Fitting a nanobody to a Pseudomonas transglycosylase

The most distinctive residue of this site is an aspartate on a helix, which the starting nanobody meets with both its framework and its CDR3. It belongs to a Pseudomonas bifunctional lytic transglycosylase/amino acid ABC transporter substrate-binding protein, of which the sequence here may be one domain. All structures and binding outcomes below are computed, with no experimental measurement behind them.

The target sequence is: MQHNGRIVLSMILGALLATGTSHASSEAPVRIGFLEFPPFSYLDAQQQPQGSMLAFAKRLAEQAGLSVELTPYPPARLYHNLATGTTELTLGATGNPAISAHVLTGKEVIGWIDLRLYFRTGQAAPQLPQDLRGKRLLLIHGFTYWAPEARQLLDDPSLQLRLSKAHGHLAAIELLQRERSDYLLAYQPPVEEALAHSGQPALQGLTLHSLPVSLLLSRHSPRADELLARLEHAYSELKASGELQQWRQRMHLRTEQQASD

The starting nanobody is: QVQLVESGGGLVQAGGSLRLSCAASGSISSNDTMGWYRQAPGKQRELVATIIFLVPLGYADSVKGRFTISRDNAKNTVYLQMNSLKPEDTAVYYCRHRYDGDEEITQYWGQGTQVTVSS

Predicted starting complex, target first:
């Protein structure tokens, strides 16, 4: 085939490669799953996927020549869907035992997020686990709290925790500030987002676990290795150009691990 | 109100396998945490495994790689597949259900099923 304005473009050269123009138009979009985790990922009032992490994921896919399909899930459903291949990709915390055998993990740590035990300002930080014995502990509805330090509290019946839940981070903060709970177990980014937009008083917290965030590709996707390789190459290109640093600033993610308290 | 009925315990030789079942009655949410605990004679009750929805949350170190927790939401039943059993696994096994209600989470326990592993 020749280059002369036909499909001709044949490939000839490079062609094969593809070649120019052959879009990946026959290539299905990458199925990306996410959970409600503002400001990184959420649905807006029009039910459209939004958030700085999703915007980064779209940019990364674009750099790799991929289109995306973004679908929200409750946390446990997202993990199940990664374990079956219904979801091919998420940008999420590593180390989750529900999915660790089912995913390929990207080499690059995009950033770190913290799981924290929050309490009202003016209280002494609790000594764990003994100071939680018999206390009220508020959880965010839908989260699985799979980190070992969380499981050590939630799965120990001898602590006699009085567990409750809130639907959303703002509601949880309001309940904690109104003394309807003694502690709140929650991730730092959505708590900070809710505090910044609510006018609620500041909270104190202990970091129980710092979680690295990476690309997580389901091993049950028949294209998992290819997708990971393409996305990692795209990541390295954004890093080399300086664009990655702009994205990290937009996401306000720590680039270094913080020691647990 | 939730009631939990464990079954599948018994006597087995070391290296053998058992599958425990915990059937739950009453209202169950997919967000409820279910788990298996065990209590050997003279010891405190200890965690074995936990699950939420269809997703295992964790295992005790002593059972990792040998035991598998799973859940059939349609049957409101949680399973513990126990392979490569050791005499140290001898205990009463209890199912725990943490009901995730509107504001307060309530805990329910089954009556237990005996597992005995002979050497």
């Amino acid at each position: 085939m020749q280059h002369n304005g036909r499909i001709v473009l044949s490939m000839i050269l490079g062609a094969l490669l593809a070649t120019g123009t052959s879009h990946a138009s026959s290539e299905a979009p990458v199925r990306i799953g996410f959970l409600e985790f503002p400001p990184f990922s959420y649905l807006d009032a029009q039910q459209q996927p939004q958030g700085s992490m999703l915007a980064f994921a779209k940019r990364l896919a674009e750099q790799a020549g991929l289109s995306v399909e973004l679908t929200p899930y409750p946390p446990a459903r997202l993990y199940h869907n990664l374990a079956t291949g219904t979801t091919e990709l998420t940008l999420g915390a590593t180390g989750n035992p529900a999915i660790s055998a089912h995913v390929l993990t990207g080499k690059e740590v995009i950033g770190w997020i913290d799981l924290r035990l929050y309490f009202r300002t003016g209280q002494a930080a609790p000594q764990l686990p003994q100071d939680l014995r018999g206390k009220r502990l508020l959880l965010i509805h839908g989260f699985t709290y799979w980190a070992p330090e969380a499981r050590q509290l939630l799965d120990d019946p001898s602590l006699q925790l009085r567990l409750s839940k809130a639907h959303g981070h703002l509601a949880a903060i309001e309940l904690l500030q109104r003394e309807r709970s003694d502690y709140l177990l929650a991730y730092q980014p959505p708590v900070e987002e809710a505090l910044a937009h609510s006018g609620q008083p500041a909270l104190q917290g202990l970091t129980l676990h710092s979680l690295p965030v990476s690309l997580l590709l389901s091993r049950h996707s028949p294209r998992a290795d290819e997708l990971l390789a393409r996305l990692e190459h795209a990541y390295s290109e954004l890093k080399a150009s300086g664009e990655l640093q702009q994205w990290r600033q937009r996401m306000h993610l720590r680039t270094e691990q913080q020691a647990s308290d | 109100q939730v009631q939990l009925v464990e079954s599948g315990g018994g006597l087995v030789q070391a290296g053998g396998s058992l599958r425990l079942s915990c059937a739950a009655s009453g209202s169950i949410s997919s967000n409820d945490t279910m788990g298996w605990y065990r209590q050997a004679p003279g010891k405190q009750r200890e965690l074995v495994a936990t699950i939420i929805f269809l997703v295992p949350l964790g295992y005790a170190d002593s059972v990792k790689g040998r035991f598998t927790i799973s859940r059939d939401n349609a049957k409101n039943t949680v399973y513990l597949q126990m392979n490569s059993l050791k005499p140290e696994d001898t205990a009463v096994y209890y199912c725990r259900h943490r009901y995730d209600g509107d504001e307060e989470i309530t805990q329910y326990w089954g009556q237990g099923t005996q597992v005995t592993v002979s050497s």

Numbering runs sequentially along each chain and follows no antibody scheme. The aspartate is target D155, contacted by binder Y37, L47 and R98. On one side, the binder's CDR2 covers target A76, R77, Y79, H80 and T144. On the other, CDR3 runs along the target strand from L163 to K165. Each mutant is made from the best design so far, the template, and compared with it.

In the G58N mutant, the binder's predicted hold on the target is much stronger. Glycine at this CDR2 position makes no steady contact, whereas asparagine lies against target R151 and hydrogen-bonds to D155. Its small amide can donate to a carboxylate without bringing a positive charge up to the arginine, which probably accounts for the gain. The mutation is carried into the template.

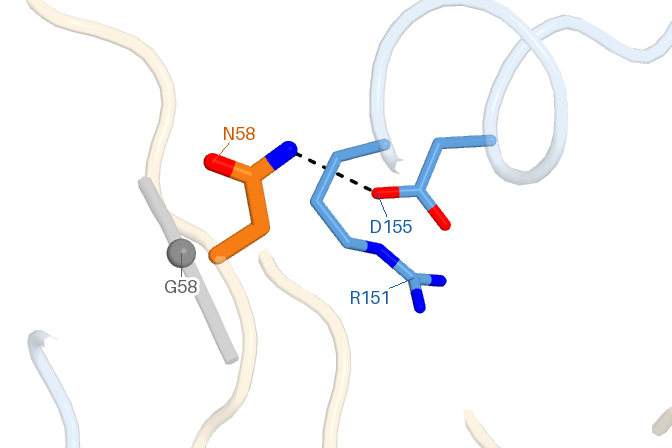
G58N beside target R151 and D155, with the old residue in gray, the new one in orange and the target's residues in blue. Throughout, dashed lines are the polar contacts of just the one model drawn; the description keeps to bonds found in a majority of the models.

With V55G, the binder is predicted to bind far more loosely. This CDR2 valine sits against target A76, Y79, H80 and A98, while glycine only grazes A98. The likely cost is the loss of a compact hydrophobic plug, perhaps compounded by a more flexible loop. Valine stays.

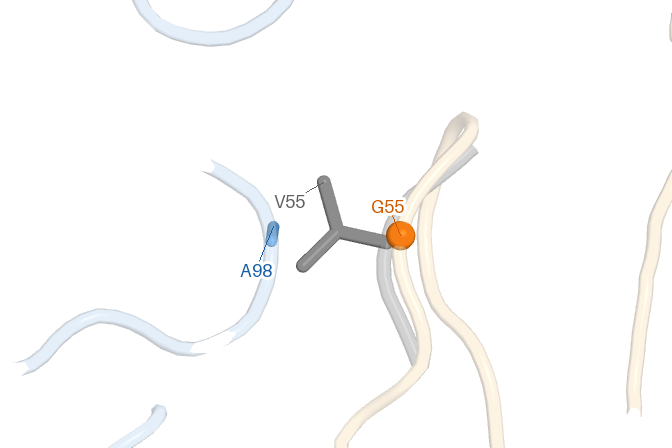
V55G near target A98, with the old binder superimposed on the new pose.

Engineered into the template, D100I sharply loosens modelled binding. The CDR3 aspartate rests against target K165, forming a salt bridge as well as a hydrogen bond involving the backbone. The mutant cannot be placed reliably, so its contacts are unknown, but isoleucine has no way to pair with the lysine's charge. The template keeps its aspartate.

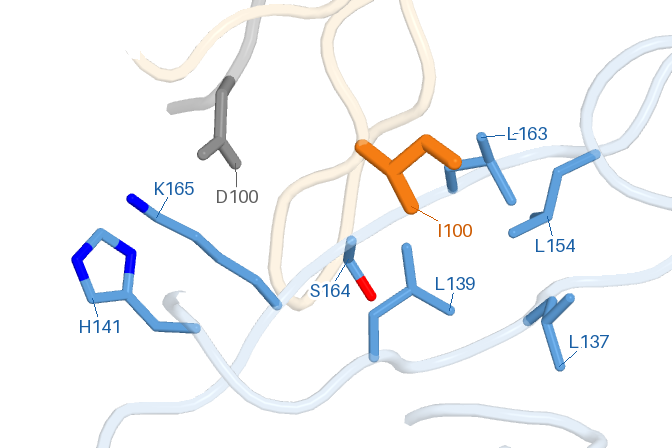
D100I laid onto the earlier design's pose, with target L139, H141, L163 and K165 among the residues drawn.

The E103V mutant is likely a looser binder than the template. In the template, this CDR3 glutamate only brushes target L163, S164 and K165, and the valine actually gains a backbone-to-backbone hydrogen bond with K165. The contacts therefore do not explain the loss. An acid may simply suit this basic neighborhood better, and the glutamate is retained.

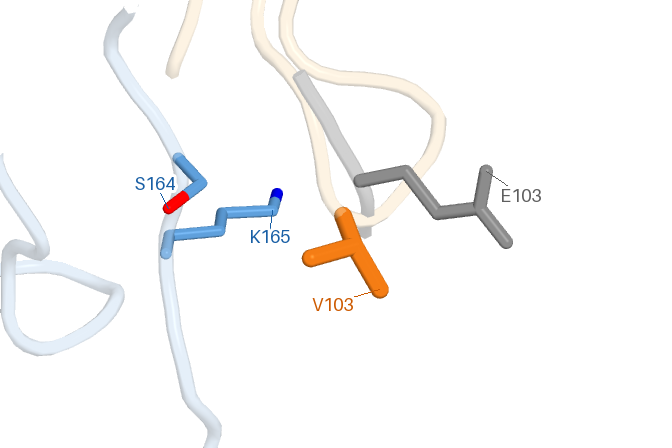
E103V beside target S164 and K165.

The model suggests that L57W leaves affinity much lower than before. The CDR2 leucine fits against target T144, W146 and R151, and with tryptophan no dependable complex emerges. A rigid double ring is probably too large for the space that leucine fills, so the mutation is dropped.

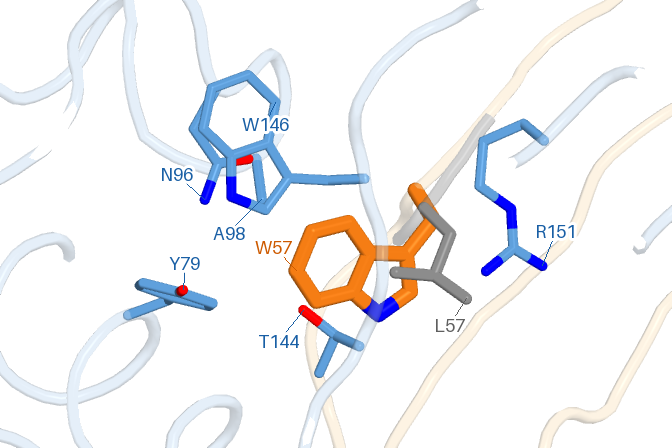
L57W with target T144, W146 and R151 among the surrounding residues.

According to the prediction, E104L binds about as well as the template. The CDR3 glutamate forms a salt bridge with target R162, which the leucine trades for glancing contact with L163 and S164. That ion pair seems to be worth little, as is common when water can compete for both charges. With nothing gained, the template is unchanged.

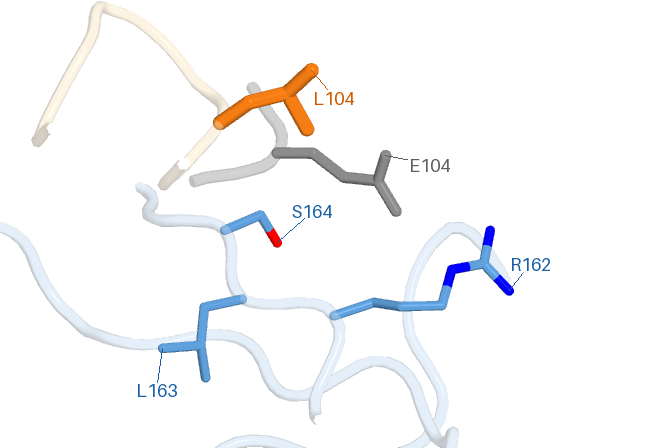
E104L beside target R162, L163 and S164.

In the I52L mutant, the computed hold on the target is much weaker. The CDR2 isoleucine leans on target T144, while leucine leaves it and just reaches A76. The two side chains match in size and differ in where they branch, which suggests that shape matters here. Isoleucine remains.

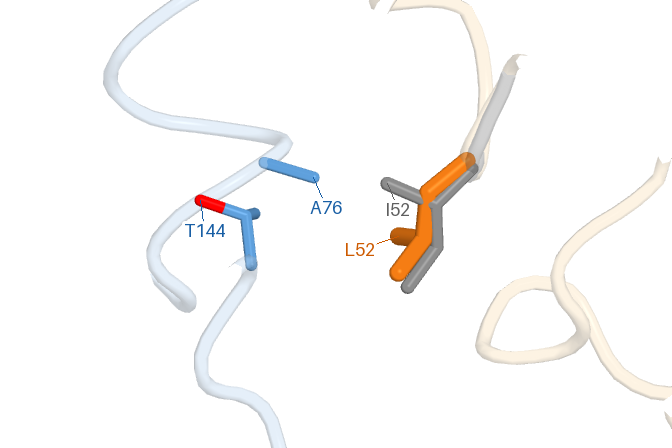
I52L with target A76 and T144.

With I52T, the binder is expected to bind much as before. Threonine also gives up target T144 for a faint touch on A76, so losing that contact cannot by itself explain the leucine result. Threonine and isoleucine both branch at the beta carbon, which may help preserve the conformation of CDR2. The template still keeps isoleucine.

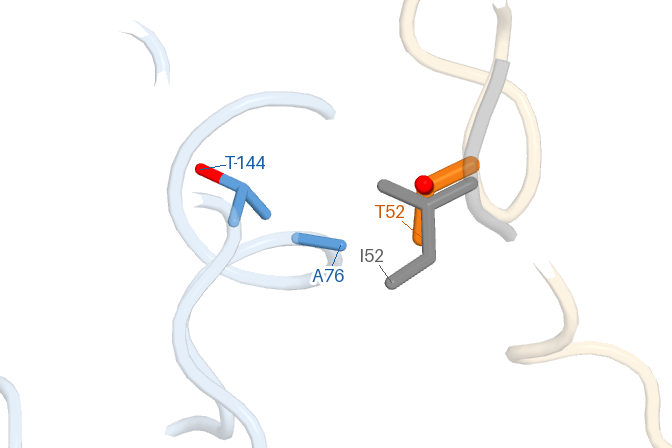
I52T with target A76 and T144.

Placed in the template, I52F greatly loosens predicted binding. Where isoleucine met target T144, phenylalanine leaves the binder without a trustworthy pose, and it is set aside. It is bulky and lacks a beta branch, so all three substitutions fit a preference for a compact, beta-branched residue.

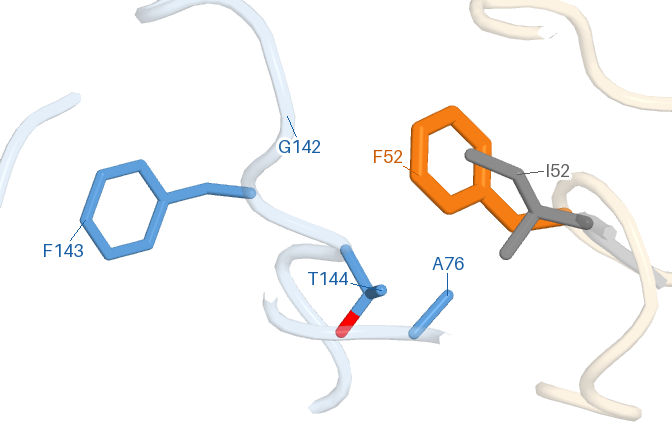
I52F laid onto the earlier design's pose, beside target A76, G142, F143 and T144.

The D102Y mutant is likely on par with the template. Aspartate and tyrosine alike only skim target K165 and H167. Tolerance of such different side chains suggests that this CDR3 position lies at the rim of the interface. The mutation is not taken forward.

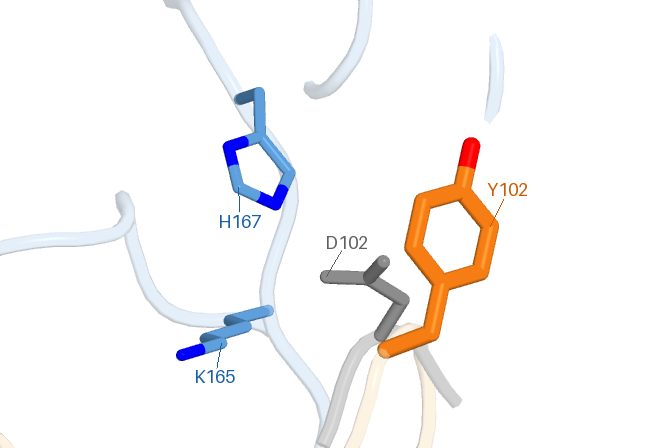
D102Y near target K165 and H167.

The model puts the affinity of T50H far below the template's. This CDR2 threonine sits against target D155 and hydrogen-bonds to it, while the histidine mutant finds no convincing pose. Histidine can donate a hydrogen bond too, but its ring probably overcrowds a spot already ringed by binder Y37, L47 and N58. Threonine stays.

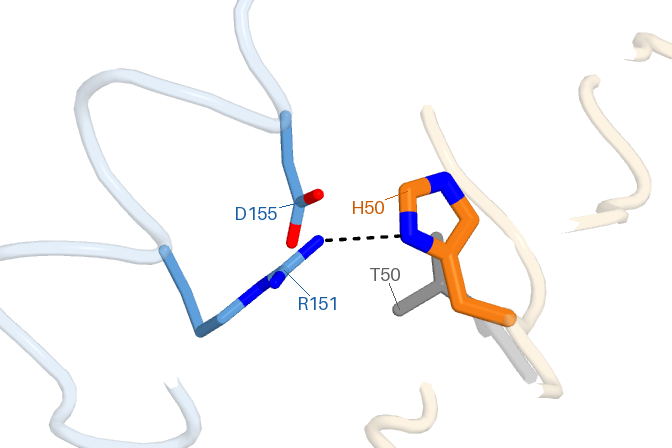
T50H beside target R151 and D155.

By the prediction, Y99K binds better than the template. Neither side chain at this CDR3 position touches the target steadily, and elsewhere binder L57 loses its contact with target R151, so the contacts offer no explanation. An indirect effect on the acidic CDR3 loop is possible. The template now carries G58N/Y99K.

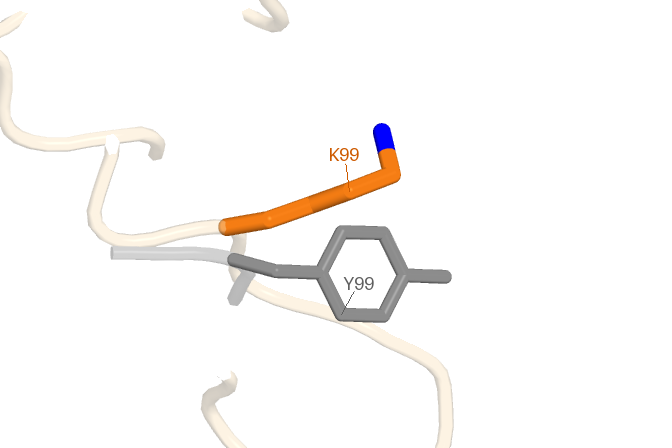
Y99K, with no target residue close enough to be drawn.

In the F53S mutant, the predicted grip is far weaker. The CDR2 phenylalanine spreads over target A76, R77 and H80, whereas serine scarcely reaches A76. An aromatic face suits both arginine and histidine, and a small hydroxyl presumably leaves that helical surface uncovered. Phenylalanine is kept.

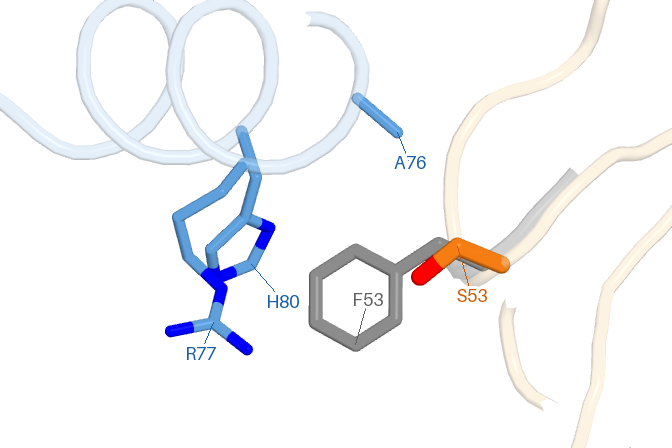
F53S beside target A76, R77 and H80.

Once R98F is introduced, the binder is predicted to bind more tightly. The CDR3 arginine contacts target L163 and hydrogen-bonds to the backbone of L154, but it also sits close to the like charge of R151. Phenylalanine keeps the L163 contact and gives up the hydrogen bond. Elsewhere, binder L57 regains target R151, binder Q107 gains a hydrogen bond to the backbone of target L161, and binder N31 loses one to target H141. Relief of charge repulsion and a better hydrophobic match plausibly outweigh the losses, and the mutation joins the template.

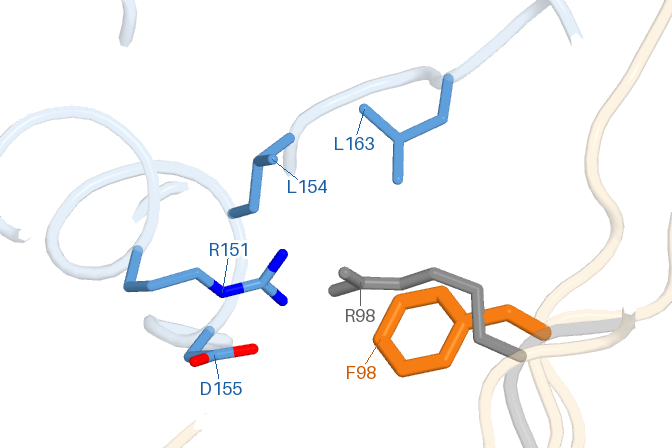
R98F with target R151, L154, D155 and L163.

The best design overall is G58N/R98F/Y99K, predicted to bind far better than the starting nanobody, with a confidently modelled interface.

Its sequence is: QVQLVESGGGLVQAGGSLRLSCAASGSISSNDTMGWYRQAPGKQRELVATIIFLVPLNYADSVKGRFTISRDNAKNTVYLQMNSLKPEDTAVYYCRHFKDGDEEITQYWGQGTQVTVSS

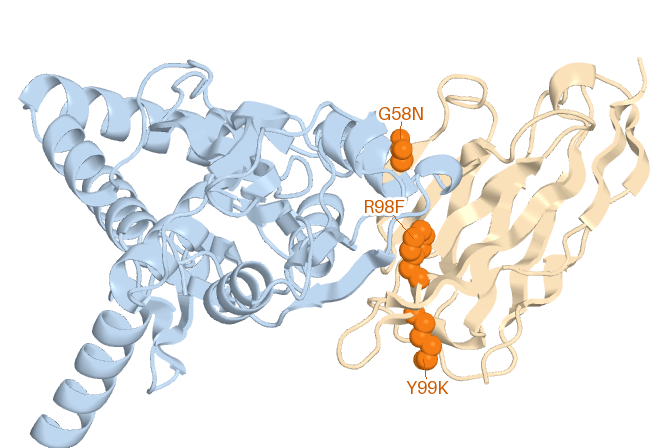
The whole final complex, with the target in pale blue, the binder in pale orange and the side chains that differ from the start as orange spheres.

Around target D155, the predictions favor small, neutral hydrogen-bonding side chains, threonine at binder position 50 and asparagine at 58. Framework Y37, L47 and W109, none of them varied, cover target D155 and P157. Across the rest of CDR2, the preference is for well-fitted nonpolar residues: an aromatic at 53 against target R77 and H80, valine at 55 against Y79, H80 and A98, and leucine at 57 against T144 and R151. Binder position 52 appears to need a beta branch more than hydrophobicity.

In CDR3, the predictions favor phenylalanine at 98 against target L163 and an acid at 100 facing K165. They also favor glutamate at 103, which in the final model forms a salt bridge with target R180 and, along with binder I105, pairs its backbone with the target strand. Lysine at 99 helps for reasons unseen, while 102 and 104 tolerate the substitutions tried. The things to avoid are large rings at 50, 52 and 57, leucine at 52, trimming 53 or 55, replacing the acids at 100 and 103 with hydrophobic residues, and probably a positive charge close to target R151.